# Fitting a nanobody to an Alteromonas NADAR family protein

Exposed aromatic and aliphatic side chains pose a chemical problem: a binder must cover them without leaving nearby polar groups short of hydrogen bonds. This site on a NADAR family protein from Alteromonas spreads such a mixture across helices and loops.

Target: MGEGIEEIRFYRANEKPYGAFSNLSRWPVIFEGIEYPTAEHAYQAGKARKPAVRDWILSAPSPSLVAMAAHGLYYWDIVPGWSKNKFTRMKHILIAKYTQHPELRALLDSTGDARLVESATVDNEVNRTWGEVNGKGKNMLGVLLMEVREELRQDAQSEKKRA

Starting nanobody: QVQLVESGGGLVQAGGSLRLSCAASGRTSSIFTVGWFRQAPGKERDIVAAIWISNGVAYYADSVKGRFTISRDNAKNTVYLQMNSLKPEDTAVYYCNAKLLGGSGYDAYDSWGQGTQVTVSS

All structures and binding effects here come from computation, not measurement. Numbering runs sequentially along each chain, without an antibody scheme.

Initially, the binder's CDR2 loop lies against target Trp56, while binder Phe32, Leu101 and Ala108 gather around target Met68. Each candidate modifies the baseline, the best design so far.

## 1. Ser54→Leu + Tyr59→Lys

This pair is predicted to weaken binding greatly. In the baseline, binder Tyr59 rests on target Val53 and Trp56, whereas binder Ser54 only grazes target Pro61. The candidate has no reliable pose. Losing the aromatic ring is a plausible cause, although neither replacement is tested alone.

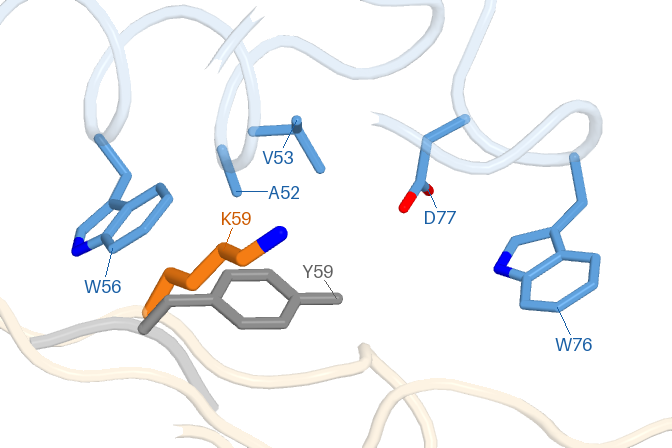
Tyr59→Lys, with the old side chain gray, the new orange, and target residues including Val53 and Trp56 blue. Dashes in these pictures mark polar contacts in a single prediction; only those that persist from model to model count as bonds in the text.

## 2. Thr33→Ser + Gly105→Glu

This candidate far outperforms the baseline in silico. Binder Ser33 settles against target Trp56, which threonine only brushed, and binder Glu105 reaches target Leu24, where glycine had no steady partner. Neighboring Tyr106 gains packing against target Ala67 and a backbone hydrogen bond to target His71. Either replacement could be responsible, and both enter the baseline.

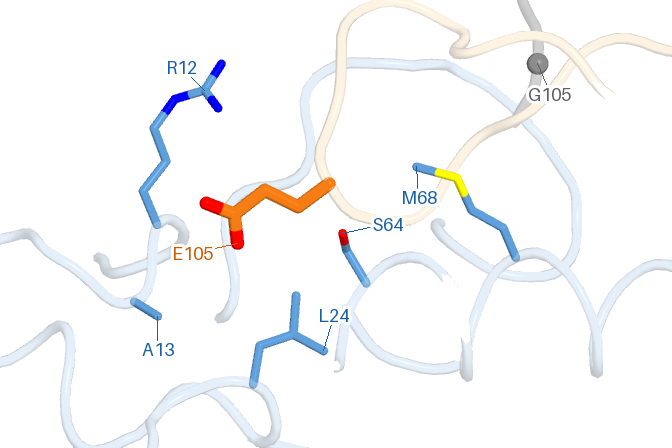
Gly105→Glu near target Arg12, Leu24 and Met68, with the old binder overlaid on the new pose.

## 3. Phe32→Trp + Ala50→Leu + Ser54→Thr

Weaker binding is predicted, so the baseline stands. The larger side chains find no new partners: binder position 32 still meets target Leu65 and Met68, position 50 target Trp56, and position 54, marginally, target Pro61. Binder Trp52, Glu105 and Tyr106 each lose packing, suggesting that added bulk disturbs the fit.

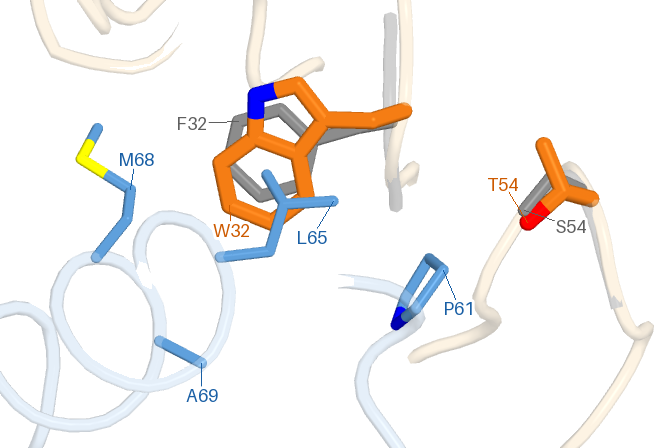
Phe32→Trp + Ser54→Thr beside target Pro61, Leu65 and Met68.

## 4. Phe32→Ile + Ile51→Tyr

In silico, these replacements underperform badly. Binder Ile32 keeps target Leu65 but misses Met68, while binder position 51 remains peripheral to target Trp56. The pose shifts, and binder Leu101 also leaves target Met68. Uncovering that nonpolar side chain may contribute to the loss.

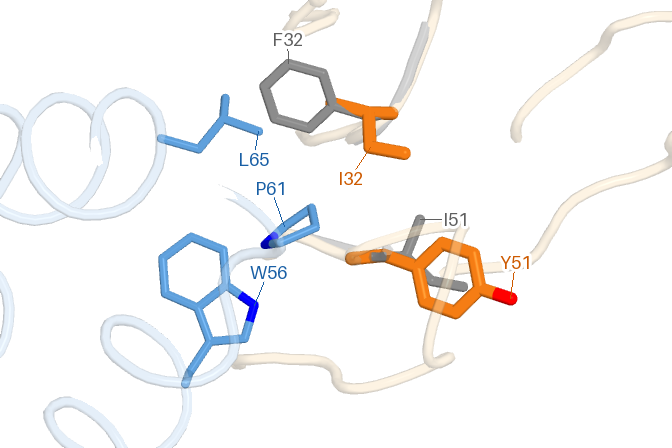
Phe32→Ile + Ile51→Tyr near target Trp56, Pro61 and Leu65, with the old binder overlaid on the new pose.

## 5. Trp52→Thr + Val57→Gln

The prediction is much weaker binding. Baseline Trp52 lies among target Trp56, Ile57, Ala60, Pro61 and Ala69, hydrogen-bonding to target Ser59 and the Trp56 backbone. Binder Val57 bonds to target Trp56 through its own backbone. No dependable pose emerges for the candidate, perhaps because threonine cannot fill the space of an indole ring.

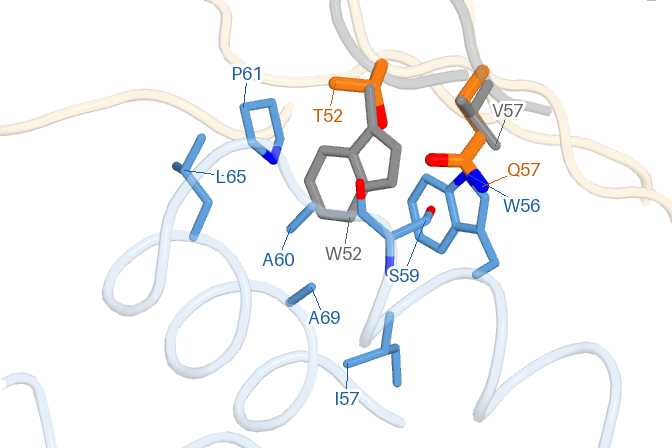
Trp52→Thr + Val57→Gln, placed on the earlier pose, near target Trp56, Ser59 and Pro61.

## 6. Ser54→Thr + Tyr106→Leu + Ala108→Lys

This combination underperforms by a wide margin in silico. Binder Tyr106 had contacted target Tyr11, Leu24, Ala67 and His71, and binder Ala108 target Met68. Neither successor holds a steady contact, and Thr54 stays marginal. The shifted pose offers binder Glu105 a salt bridge with target Arg128, apparently too little compensation.

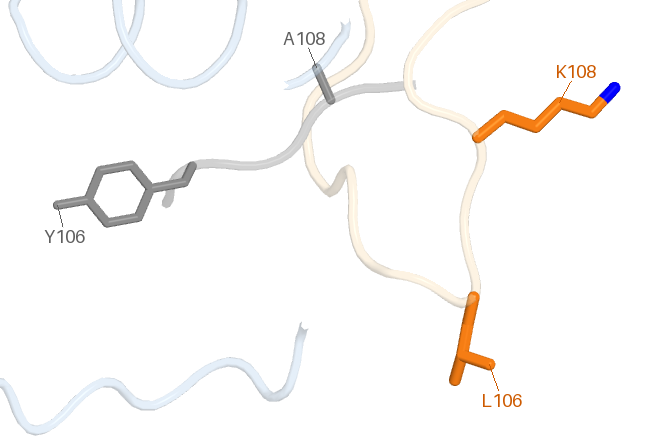
Tyr106→Leu + Ala108→Lys, with the old binder overlaid on the new pose and no target residue near enough to draw.

## 7. Ala58→Pro + Ser104→Gly + Ala108→Tyr

Together these are predicted to strengthen binding, and all are carried forward. Binder Tyr108 spans target Met68 and Leu73, where alanine reached only the methionine; a broad ring plausibly suits this aliphatic patch. Binder positions 58 and 104 make only glancing contact before and after.

The pose also shifts. Binder Phe32 gains target Leu73, while target Tyr74 hydrogen-bonds to binder Ser33 and packs against binder Ile47, although binder Trp52 and Leu101 give up some packing. Proline and glycine alter backbone flexibility, so the tyrosine cannot take sole credit.

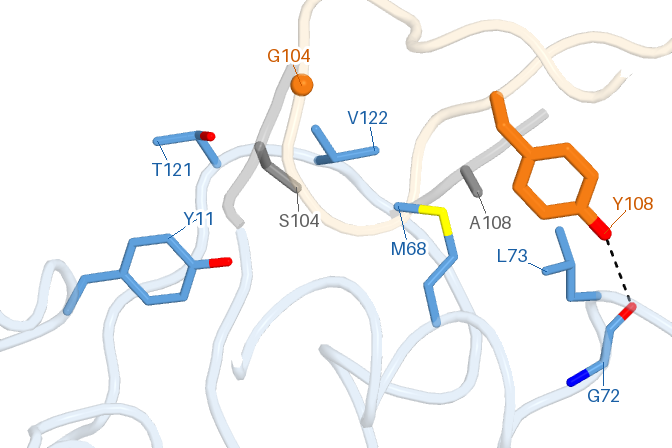
Ala108→Tyr + Ser104→Gly near target Met68, Leu73 and Val122.

## 8. Ala50→Arg + Ile51→Gln

Against the new baseline, this candidate underperforms severely in silico. Binder Ala50 touches target Trp56 and Tyr74, but arginine keeps only Trp56, and binder position 51 remains peripheral. Binder Ser33 and Ile47 also lose target Tyr74, suggesting that a long, charged side chain fits poorly between these rings.

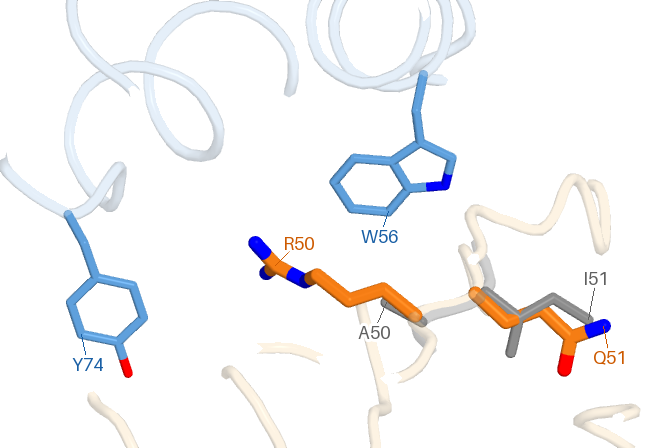
Ala50→Arg + Ile51→Gln beside target Trp56 and Tyr74.

## 9. Ile51→Gly + Tyr108→Arg

Binding is predicted to weaken sharply. The binder loses the ring that covered target Met68 and Leu73, and no trustworthy pose results. Binder Ile51 hardly touched the target, but glycine there might loosen the strand leading into CDR2.

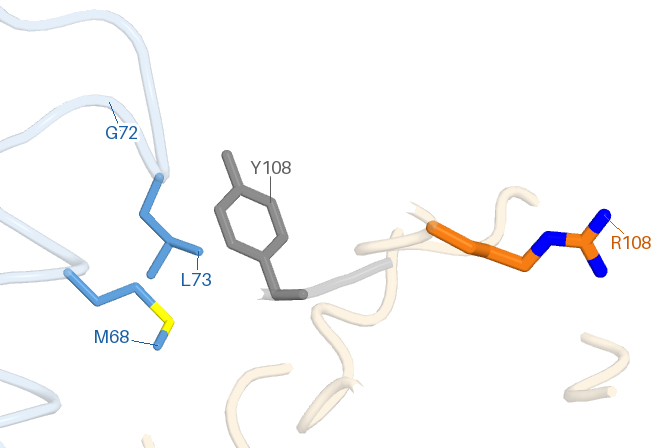
Tyr108→Arg, placed on the earlier pose, near target Met68, Gly72 and Leu73.

## 10. Ala50→Arg + Tyr106→His

This pair underperforms in silico. Binder His106 keeps target Val126 and adds a backbone hydrogen bond to target Asn124, but lacks tyrosine's packing against target Ala67 and Met68. Binder positions 33, 47 and 50 lose target Tyr74, as in candidate 8, supporting the inference that Arg50 disrupts this region.

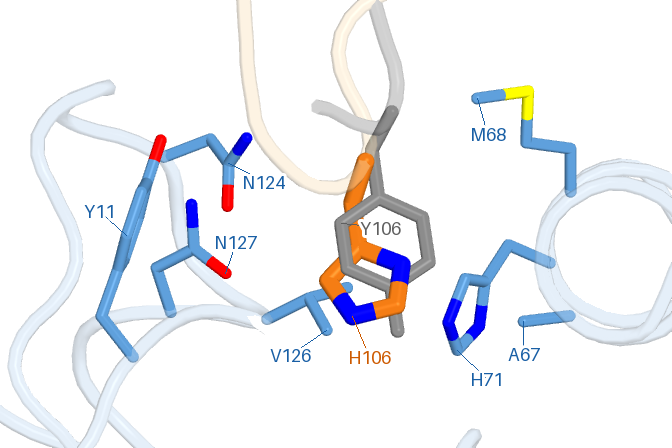
Tyr106→His among target Ala67, Met68, Asn124 and Val126.

## 11. Ser33→Phe + Pro58→Trp + Glu105→Gln

These replacements are expected to weaken binding substantially. Binder position 33 trades its hydrogen bond with target Tyr74 for packing against target Trp56, and binder Trp58 finds no stable partner. Binder Gln105 stays with target Tyr11 and reaches Leu24, but lacks glutamate's bonds to target Thr121. The pose moves as well, obscuring individual effects.

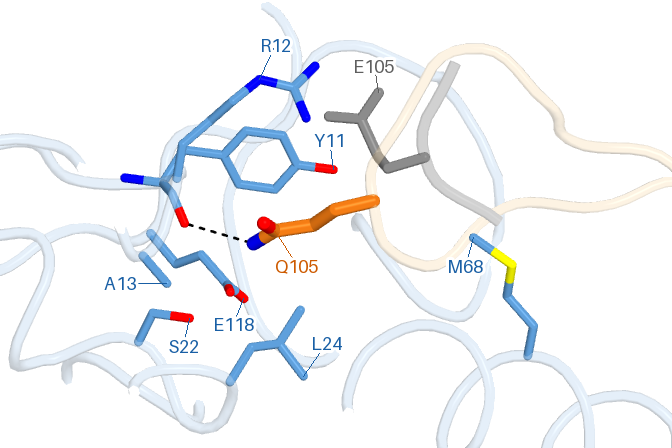
Glu105→Gln near target Tyr11, Arg12 and Leu24.

## 12. Ala50→Val + Ser54→Phe + Asn55→Tyr

The candidate greatly underperforms the baseline in silico. Binder Ala50 had fitted against target Trp56 and Tyr74, and binder Asn55 had hydrogen-bonded to the backbone of target Ser59. Larger side chains throughout may crowd CDR2, but without a credible pose, contacts cannot settle the cause.

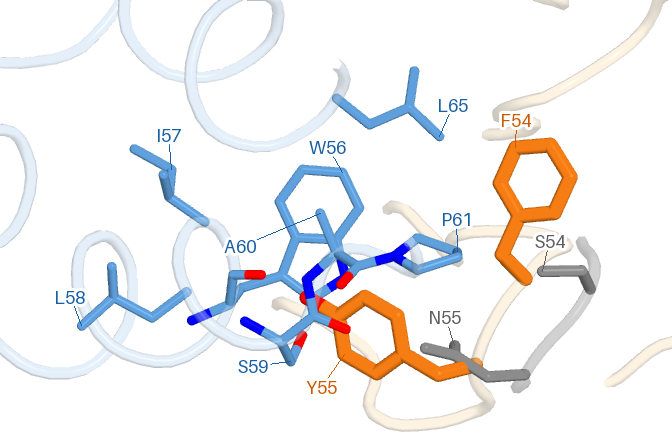
Asn55→Tyr + Ser54→Phe, placed on the earlier pose, near target Ser59, Ala60 and Pro61.

## 13. Ser33→Thr + Glu105→Gly + Tyr108→Ala

Restoring these starting residues is predicted to weaken binding greatly. Binder position 33 loses its hydrogen bond to target Tyr74, position 105 its bonds to target Tyr11 and Thr121, and position 108 its packing across target Met68 and Leu73. Binder Pro58 and Gly104 remain, so they appear insufficient to sustain the gains alone.

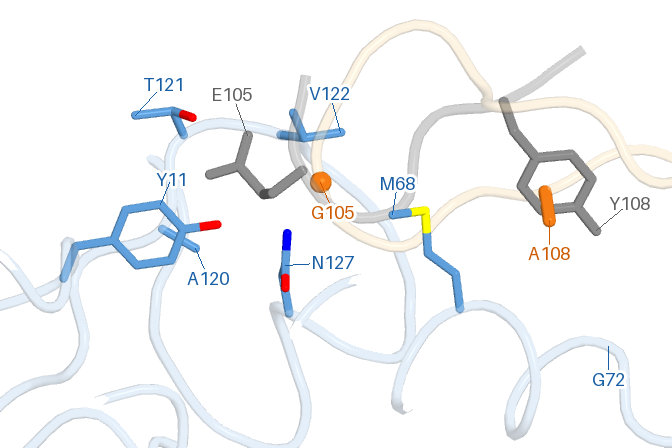
Glu105→Gly + Tyr108→Ala near target Tyr11, Met68 and Thr121.

## 14. Tyr59→Gly + Lys99→Arg

Far weaker binding is predicted. Glycine removes the binder ring lying against target Ala52, Val53, Trp56 and Trp76. In a shifted pose, binder Arg99 bonds to the backbone of target Ala69 and Gly72 but forfeits lysine's contacts with target Leu73 and Tyr74. The new polar contacts seemingly cannot repay the lost packing.

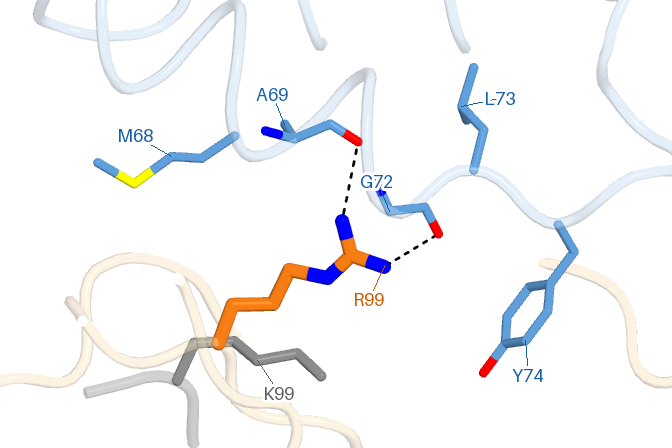
Lys99→Arg near target Ala69, Gly72, Leu73 and Tyr74.

## 15. Ala50→Tyr + Trp52→Met + Asn97→Tyr

This set underperforms heavily in silico, and the binder cannot be placed with confidence. Methionine lacks the broad ring and hydrogen-bond donor of binder Trp52. The new tyrosines may also crowd target Tyr74, which binder Ala50 contacted and Asn97 merely skimmed.

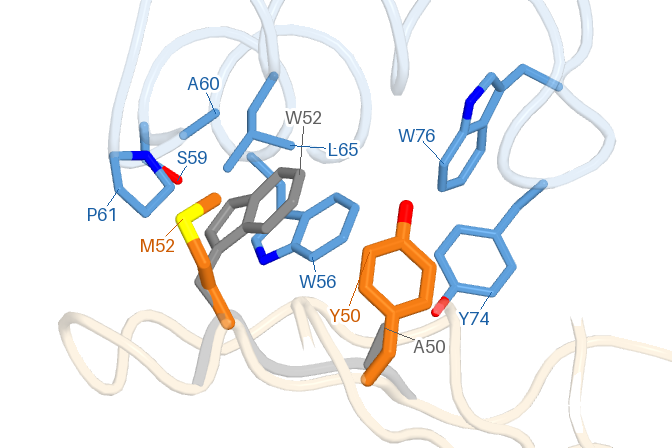
Trp52→Met + Ala50→Tyr, placed on the earlier pose, near target Trp56, Ser59 and Tyr74.

## What this target wants

The best design overall is candidate 7, which far outperforms the start in silico and carries Thr33→Ser + Ala58→Pro + Ser104→Gly + Gly105→Glu + Ala108→Tyr.

Final nanobody: QVQLVESGGGLVQAGGSLRLSCAASGRTSSIFSVGWFRQAPGKERDIVAAIWISNGVPYYADSVKGRFTISRDNAKNTVYLQMNSLKPEDTAVYYCNAKLLGGGEYDYYDSWGQGTQVTVSS

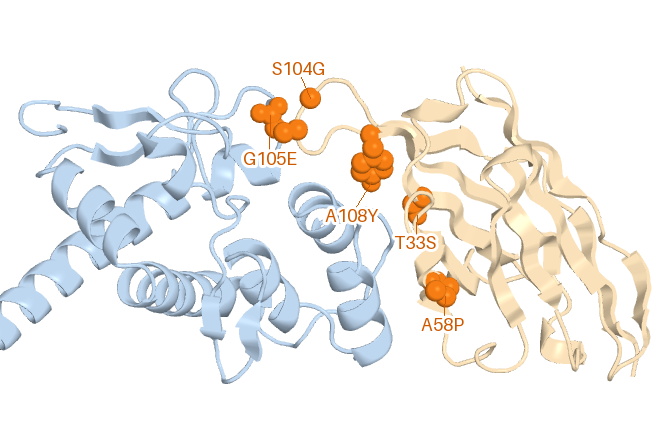
The final complex, with the target pale blue, the binder pale orange, and side chains that differ from the start as orange spheres.

The predictions favor aromatic cover for the nonpolar patches: binder Trp52 and Tyr59 around target Trp56, and binder Phe32, Tyr106 and Tyr108 around target Met68. Beside target Tyr74 they favor small binder residues, Ala50 for packing and Ser33 for hydrogen bonding.

Polar groups complete the modelled interface. Binder Glu105 bonds to target Tyr11 and Thr121, binder Asn55 and Lys99 engage the target backbone, and binder Asp62 pairs with target Lys50.

The predictions disfavor candidates that strip away those aromatic rings, enlarge binder position 50, or replace binder Ile51. Because replacements always come in groups, these preferences for individual positions remain inferences.